The starting design is a helical minibinder of 66 residues that lies against a DUF3303 domain-containing protein from an unclassified Synechococcus. All structures and binding effects described here are predicted by computation, and none has been measured in the laboratory.

Target sequence: MTPLLKQPMRFVCNWSAPDAGRDPGYASACVGYMNSGKPMDQFDGFQVVSRVFYPQSGGGMMLVEANSLWHVYQFTGPWTKAFGVSIDVIPALSDEEFVSAEAAIAAAQS

Starting design: MKSKAIKALEKLAKELKDKDPKALGLLFKLYKYHAAFTGEEDDVNEVIKEATKDGDEEILSILNKN

The predicted pose of the binder on its target:
């Protein structure tokens, strides 16, 4: 078991369905996943913090916390391969991390 | 004891097998691929086997497509 680190990495995952991926069967499968309790949204070293869907475009975004990109892929890989969605994974900083980085830079400028 | 993921998949199989076999096939692929990371491959395969024991060509076609 690999618990989530006290200060995990953060990633923004933007997904889009290919044109064929707007098939009603894909939407039905995603609804089924959500209604069954989203069991993959949290596992050792990973959690989904928030997720939104863009109803007009069939895409969406989610903010995840993970110990590594490897843990992110354990979520995103299965979705990409099973559903054929395209997922852009963007590393991100928390407010605290950004403030700390800026303090370090400021010290180096002194 | 079965994980939350396996219990959820069993429920999905019961609900969707006759209603939306395409959606169930996609969910079987999703859970199967994730199980490679969790070590639950045998449990997922057993759910799939039970759901397809009487031959469901649409589910089996989706599962065999890569």
């Amino acid at each position: 078991m690999t618990p989530l680190l006290k200060q995990p990495m953060r990633f923004v995952c933007n997904w889009s369905a290919p044109d064929a991926g707007r098939d009603p069967g894909y939407a039905s499968a995603c609804v089924g996943y959500m209604n069954s309790g989203k069991p993959m949204d949290q596992f050792d070293g990973f959690q989904v913090v928030s997720r939104v869907f863009y109803p007009q475009s069939g895409g969406g975004m989610m903010l995840v916390e993970a110990n590594s990109l490897w843990h992110v892929y354990q979520f995103t890989g299965p979705w990409t391969k099973a559903f054929g969605v395209s997922i852009d994974v963007i590393p991100a900083l928390s407010d605290e991390e950004f403030v700390s980085a800026e303090a370090a830079i400021a010290a180096a400028q002194s | 004891m079965k994980s939350k993921a396996i219990k959820a998949l069993e429920k999905l199989a019961k609900e969707l097998k006759d209603k939306d076999p395409k959606a169930l096939g996609l969910l079987f692929k999703l859970y199967k691929y994730h199980a490679a990371f969790t070590g639950e491959e045998d449990d997922v395969n057993e759910v799939i086997k039970e759901a397809t024991k009487d031959g469901d060509e649409e589910i089996l076609s989706i599962l065999n497509k890569n």

Most contacts come from the binder's helix 2. At its beginning, K22 forms a salt bridge with target D23, and binder A23, L26 and L27 gather around target A29. Binder L30, Y31 and H34 then meet a largely hydrophobic surface around target M40, while binder K29, Y33 and F37 reach the helical stretch from target W70 to A82. Along one side, helix 1 rests against target G32, S36 and P39, and D20 in the binder's loop hydrogen-bonds to target S28.

Each trial makes one mutation in the template, the best design so far, and is compared with it.

## Trial 1: I62T

With I62T, computed binding is essentially unchanged. The position is in the binder's helix 4, where neither isoleucine nor the smaller, more polar threonine keeps in contact with the target. The starting design remains the template.

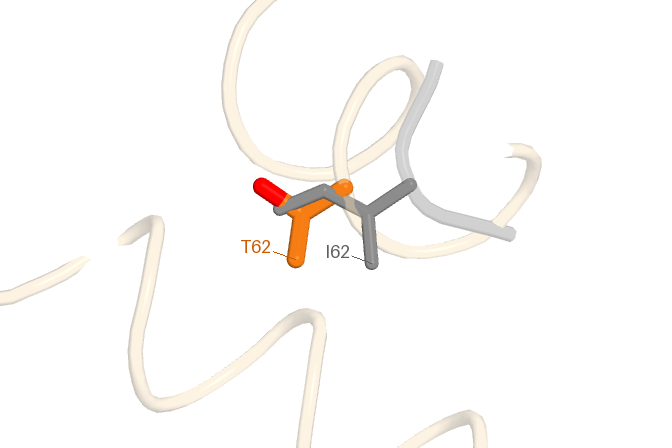
Binder mutation I62T has no target residue close enough to draw; in the close-ups, old side chains are gray, new ones orange and target residues blue. Dashes in these pictures mark polar contacts in a single prediction; the description keeps to bonds found in a majority of the models.

## Trial 2: F37M

The F37M design ranks lower, and phenylalanine stays. Methionine reaches the same target residues, W70, Y73, Q74 and P78, so the contacts alone do not explain the drop. A flat, rigid ring may fit among these aromatic and proline side chains better than a flexible chain does, even a hydrophobic one.

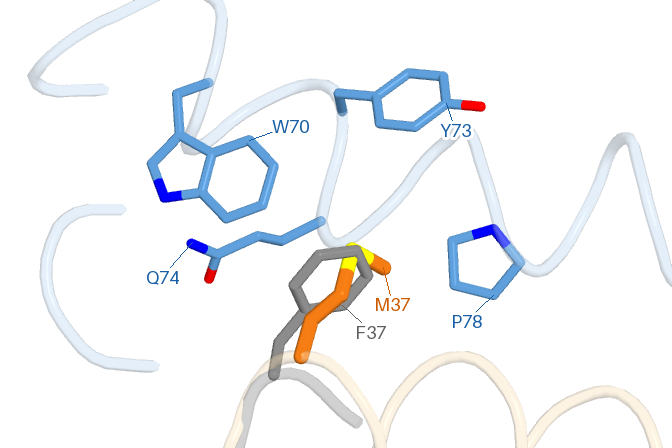
F37M beside target W70, Y73, Q74 and P78.

## Trial 3: H34Y

H34Y leaves the ranking about where it was and is not carried forward. Like histidine, tyrosine lies against target M40, F43 and P78, although binder Y31 loses touch with target Y33. The site seems to accommodate either ring, with no evident benefit from the larger one.

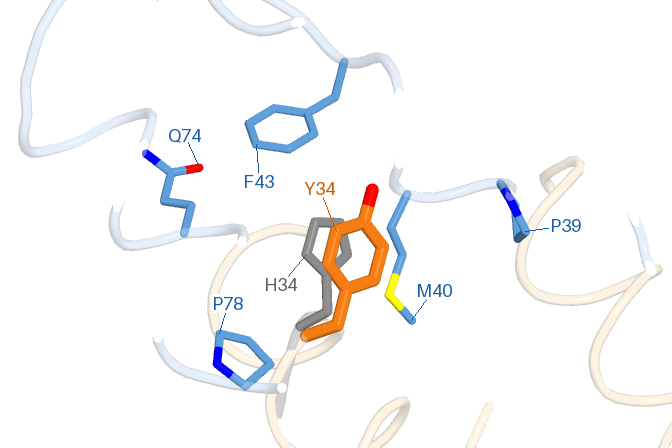
H34Y with target P39, M40, F43, Q74 and P78.

## Trial 4: F37P

Computed binding goes down with F37P, so the template is unchanged. Proline retains target Q74 but gives up W70, Y73 and P78, and contacts shift at binder L26, L30 and Y31. Losing the ring's broad surface is a likely cause. Proline also lacks the backbone NH used in helical hydrogen bonding and may disturb this part of helix 2.

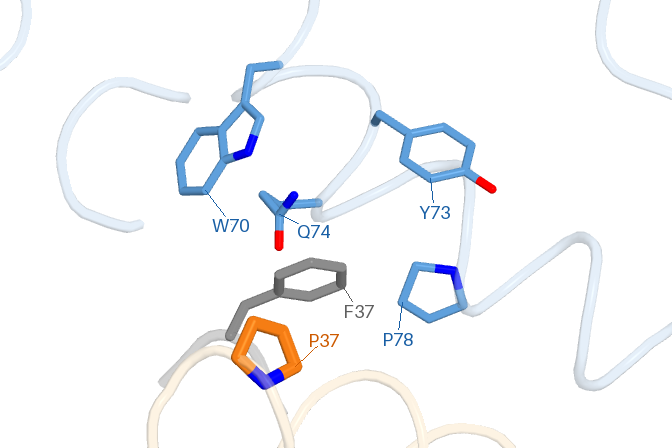
F37P and target residues W70, Y73, Q74 and P78.

## Trial 5: Y33L

Changing binder Y33 to leucine, Y33L, makes little difference to the modelled interface. Leucine covers the same target residues as tyrosine, P78, K81 and A82, and binder L30 now touches A82 too. An aromatic ring appears unnecessary here. The template keeps its tyrosine.

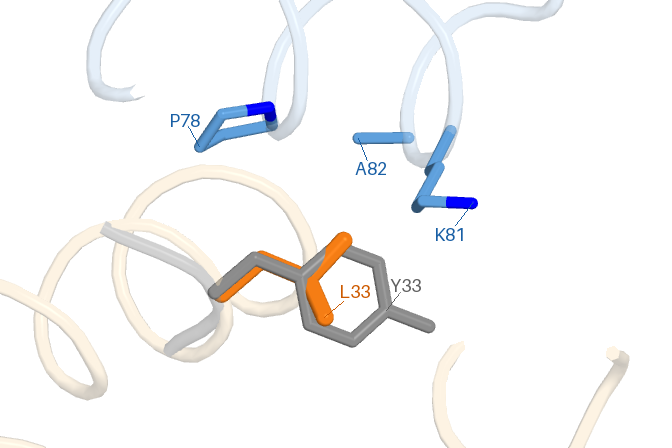
Binder Y33L next to target P78, K81 and A82.

## Trial 6: Y33E

Y33E, at the same binder position, also ranks level with the template and is set aside. Glutamate keeps contact with target P78 and K81 but loses A82. Although its charge is opposite to that of K81, no salt bridge appears. Tolerance of aromatic, aliphatic and acidic side chains suggests a partly exposed position at the rim of the interface.

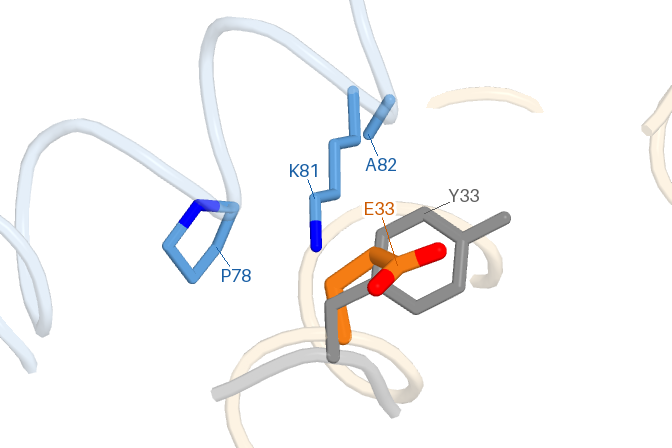
Binder Y33E next to target P78, K81 and A82.

## Trial 7: L27F

With L27F, the modelled interface deteriorates sharply, and leucine is retained. Phenylalanine keeps target A29 and Y33 and adds G32, but the neighbouring contacts suffer: binder K22 loses its salt bridge to target D23, and binder A23 parts from target S28 and A29. The ring is probably too bulky for this close approach between helices and levers the beginning of helix 2 away. A mutation can gain a contact of its own while costing more nearby.

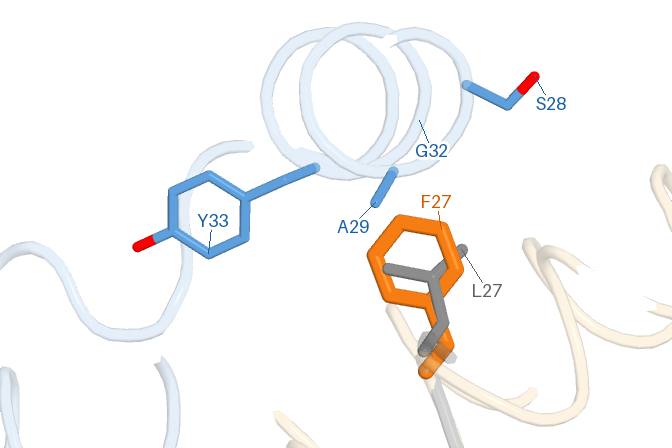
L27F facing target S28, A29, G32 and Y33.

## Trial 8: L12R

L12R ranks lower and is dropped. From the binder's helix 1, leucine rests against target G32 and S36; arginine keeps both and extends to N35, without forming a salt bridge or steady hydrogen bond. Glycine and serine leave the target's helix surface exposed, which plausibly suits a compact nonpolar side chain better than a long one with an unpaired charge.

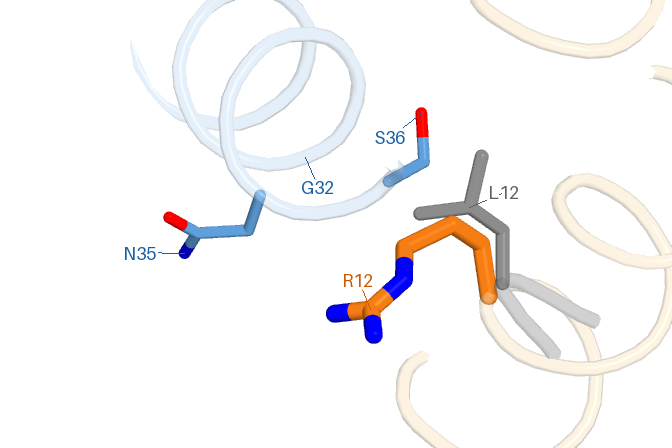
L12R alongside target G32, N35 and S36.

## Trial 9: K22R

Computed binding goes up with K22R, and this design becomes the template. Arginine preserves lysine's salt bridge to target D23 and its contact with G25, while also lying against D23 and P24. Binder A23 and L26 now touch target G25, though L26 leaves target Y26. The broad, flat guanidinium group probably lets this residue pair with the acid and cover the adjoining loop at once. Unlike at binder position 12, arginine here has an opposite charge to meet.

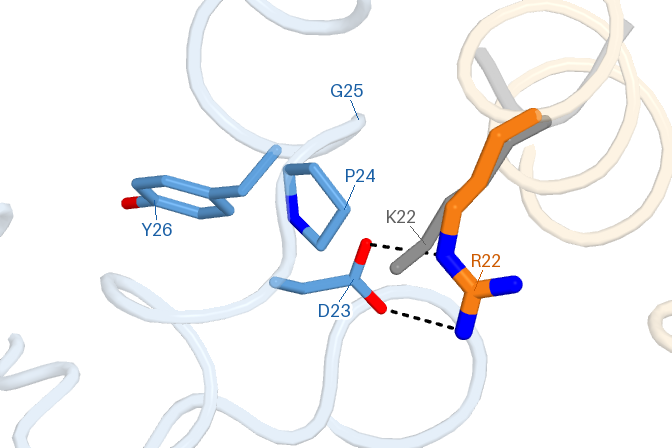
K22R with target D23, P24, G25 and Y26.

## Trial 10: A36I

The A36I design ranks about the same as the new template, which keeps alanine. Although it is in helix 2 next to F37, binder position 36 makes no lasting target contact with either side chain. The added hydrophobic bulk apparently has nothing on the target to cover.

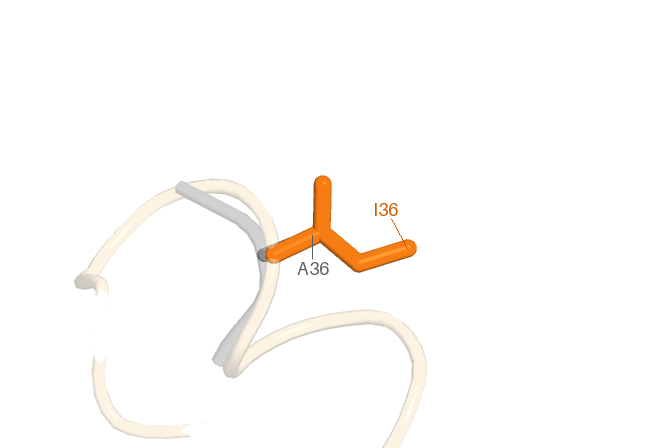
A36I, with no target residue near enough to be shown.

## Trial 11: Y31F

The modelled interface improves with Y31F, which joins K22R in the template. Phenylalanine meets the same target residues as tyrosine, Y33, P39 and M40, and binder A23 loses its contact with target G25, so no new contact accounts for the gain. The mutation removes only a hydroxyl, which had no steady hydrogen bond to the target. A likely reading is that this largely nonpolar site favors a ring with no polar group to strip of water.

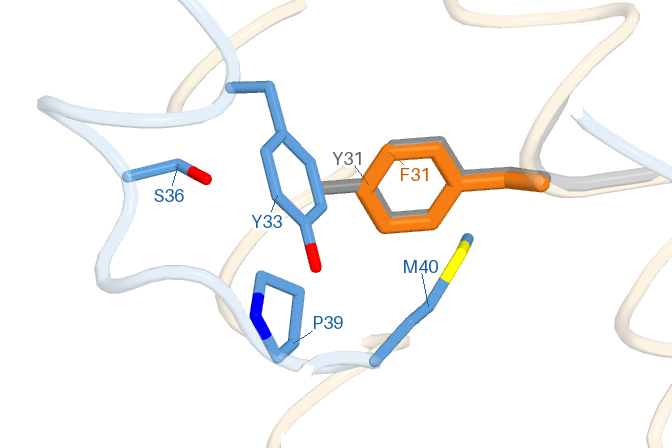
Y31F among target Y33, S36, P39 and M40.

## Trial 12: F37K

F37K sends computed binding down and is not adopted. Lysine touches only target Q74, abandoning W70, Y73 and P78. Binder H34 also loses P78 and the hydrogen bond it makes in the template to the backbone of target Q74, and binder F31 loses target Y33. Methionine, proline and lysine all fall short at this position, which suggests that the patch favors a broad aromatic face.

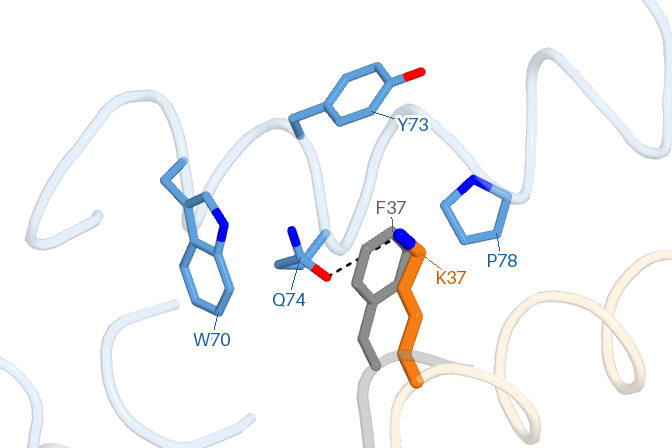
F37K near target W70, Y73, Q74 and P78.

## Trial 13: L16Y

Computed binding holds steady with L16Y. In the binder's helix 1, leucine has no consistent target contact, whereas tyrosine reaches target G32 and hydrogen-bonds to the backbone at S28 and G32. The contacts do not explain why this brings no gain; possibly the new bonds merely replace bonds to water. The template keeps leucine.

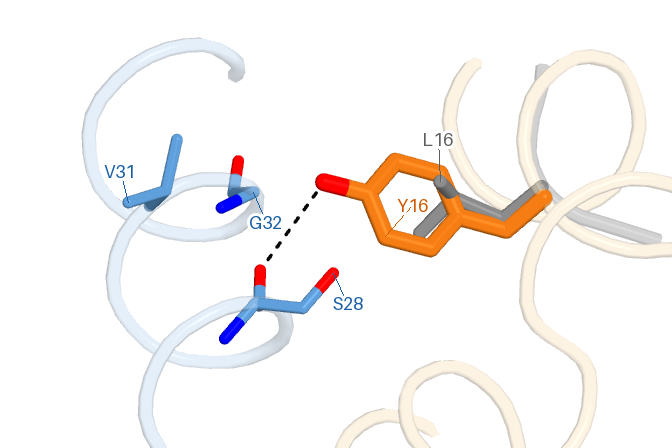
L16Y beside target S28, V31 and G32.

## Trial 14: S61K

S61K has no appreciable effect on the ranking and is left out. Neither serine nor lysine engages the target from this position in the binder's helix 4, so the added charge finds no partner across the interface.

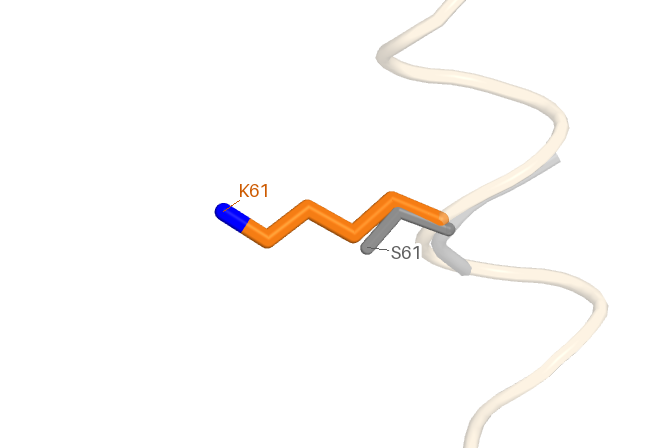
S61K, which has no target residue close enough to draw.

## Trial 15: K7I

After K7I, the modelled interface is about as good as before, and lysine stays. Binder position 7 belongs to helix 1 but, unlike its neighbour A8, has no regular contact with the target. Exchanging a charged side chain for a hydrophobic one does not create any.

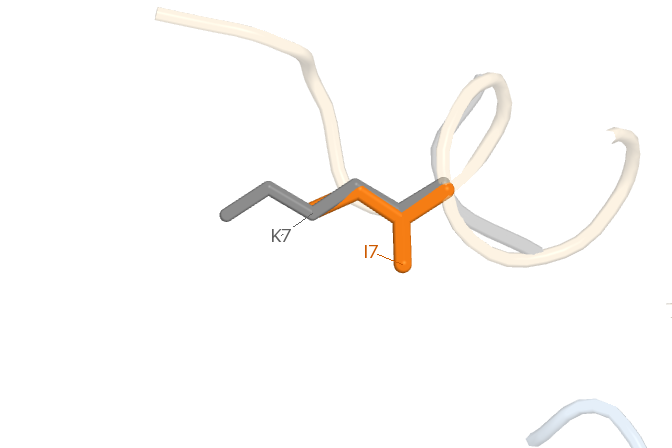
K7I, shown without target residues because none is close enough.

## Trial 16: L60I

L60I ranks alongside the template and does not replace it. The mutation moves a branch point within a hydrophobic side chain in the binder's helix 4, and neither form makes sustained contact with the target.

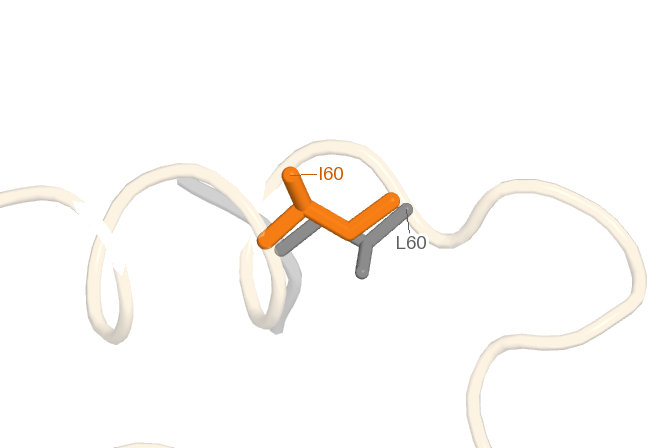
L60I, with no target residue within drawing distance.

## The final design

The best design carries K22R and Y31F. It ranks far higher than the starting design, and its interface is predicted with confidence.

Final design: MKSKAIKALEKLAKELKDKDPRALGLLFKLFKYHAAFTGEEDDVNEVIKEATKDGDEEILSILNKN

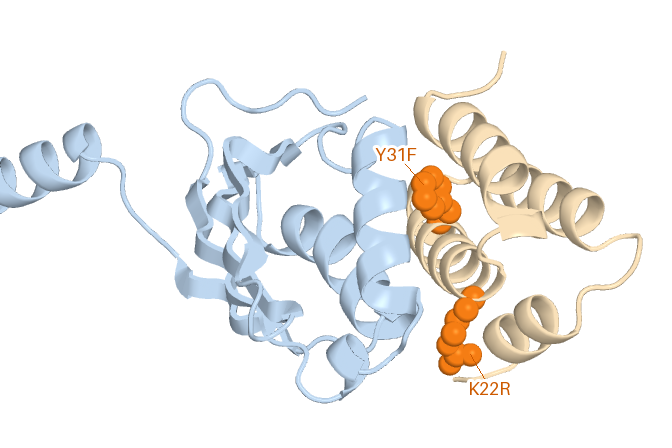
The whole final complex, with the target in pale blue, the binder in pale orange and the side chains that differ from the start as orange spheres.

## What this target wants

The predictions favor a helix that presents a hydrophobic face with a positive charge at one end. At binder position 22, arginine is preferred to lysine against target D23, P24 and G25. Position 31 favors phenylalanine over tyrosine against target Y33, P39 and M40. At position 37, phenylalanine beats every alternative tried against target W70, Y73, Q74 and P78, although no other aromatic was tested. Leucine suits positions 12 and 27, where the binder passes close to the small target residues A29, G32 and S36.

Binder D20, A23, L26 and L30 also contribute to the modelled interface, with L30 lying against target M40, P78, W79 and F83, but they were never varied, so their preferences are unknown. There is some freedom at binder position 34, which accepts histidine or tyrosine, and more at position 33.

The predictions argue most strongly against the bulk of phenylalanine at binder position 27, and also against arginine at 12 and a flexible, charged or helix-breaking residue at 37. Mutations at binder positions that start out of contact with the target (7, 16, 36 and 60 to 62) leave computed binding about the same. The predicted gains come from small chemical refinements to side chains already in the interface.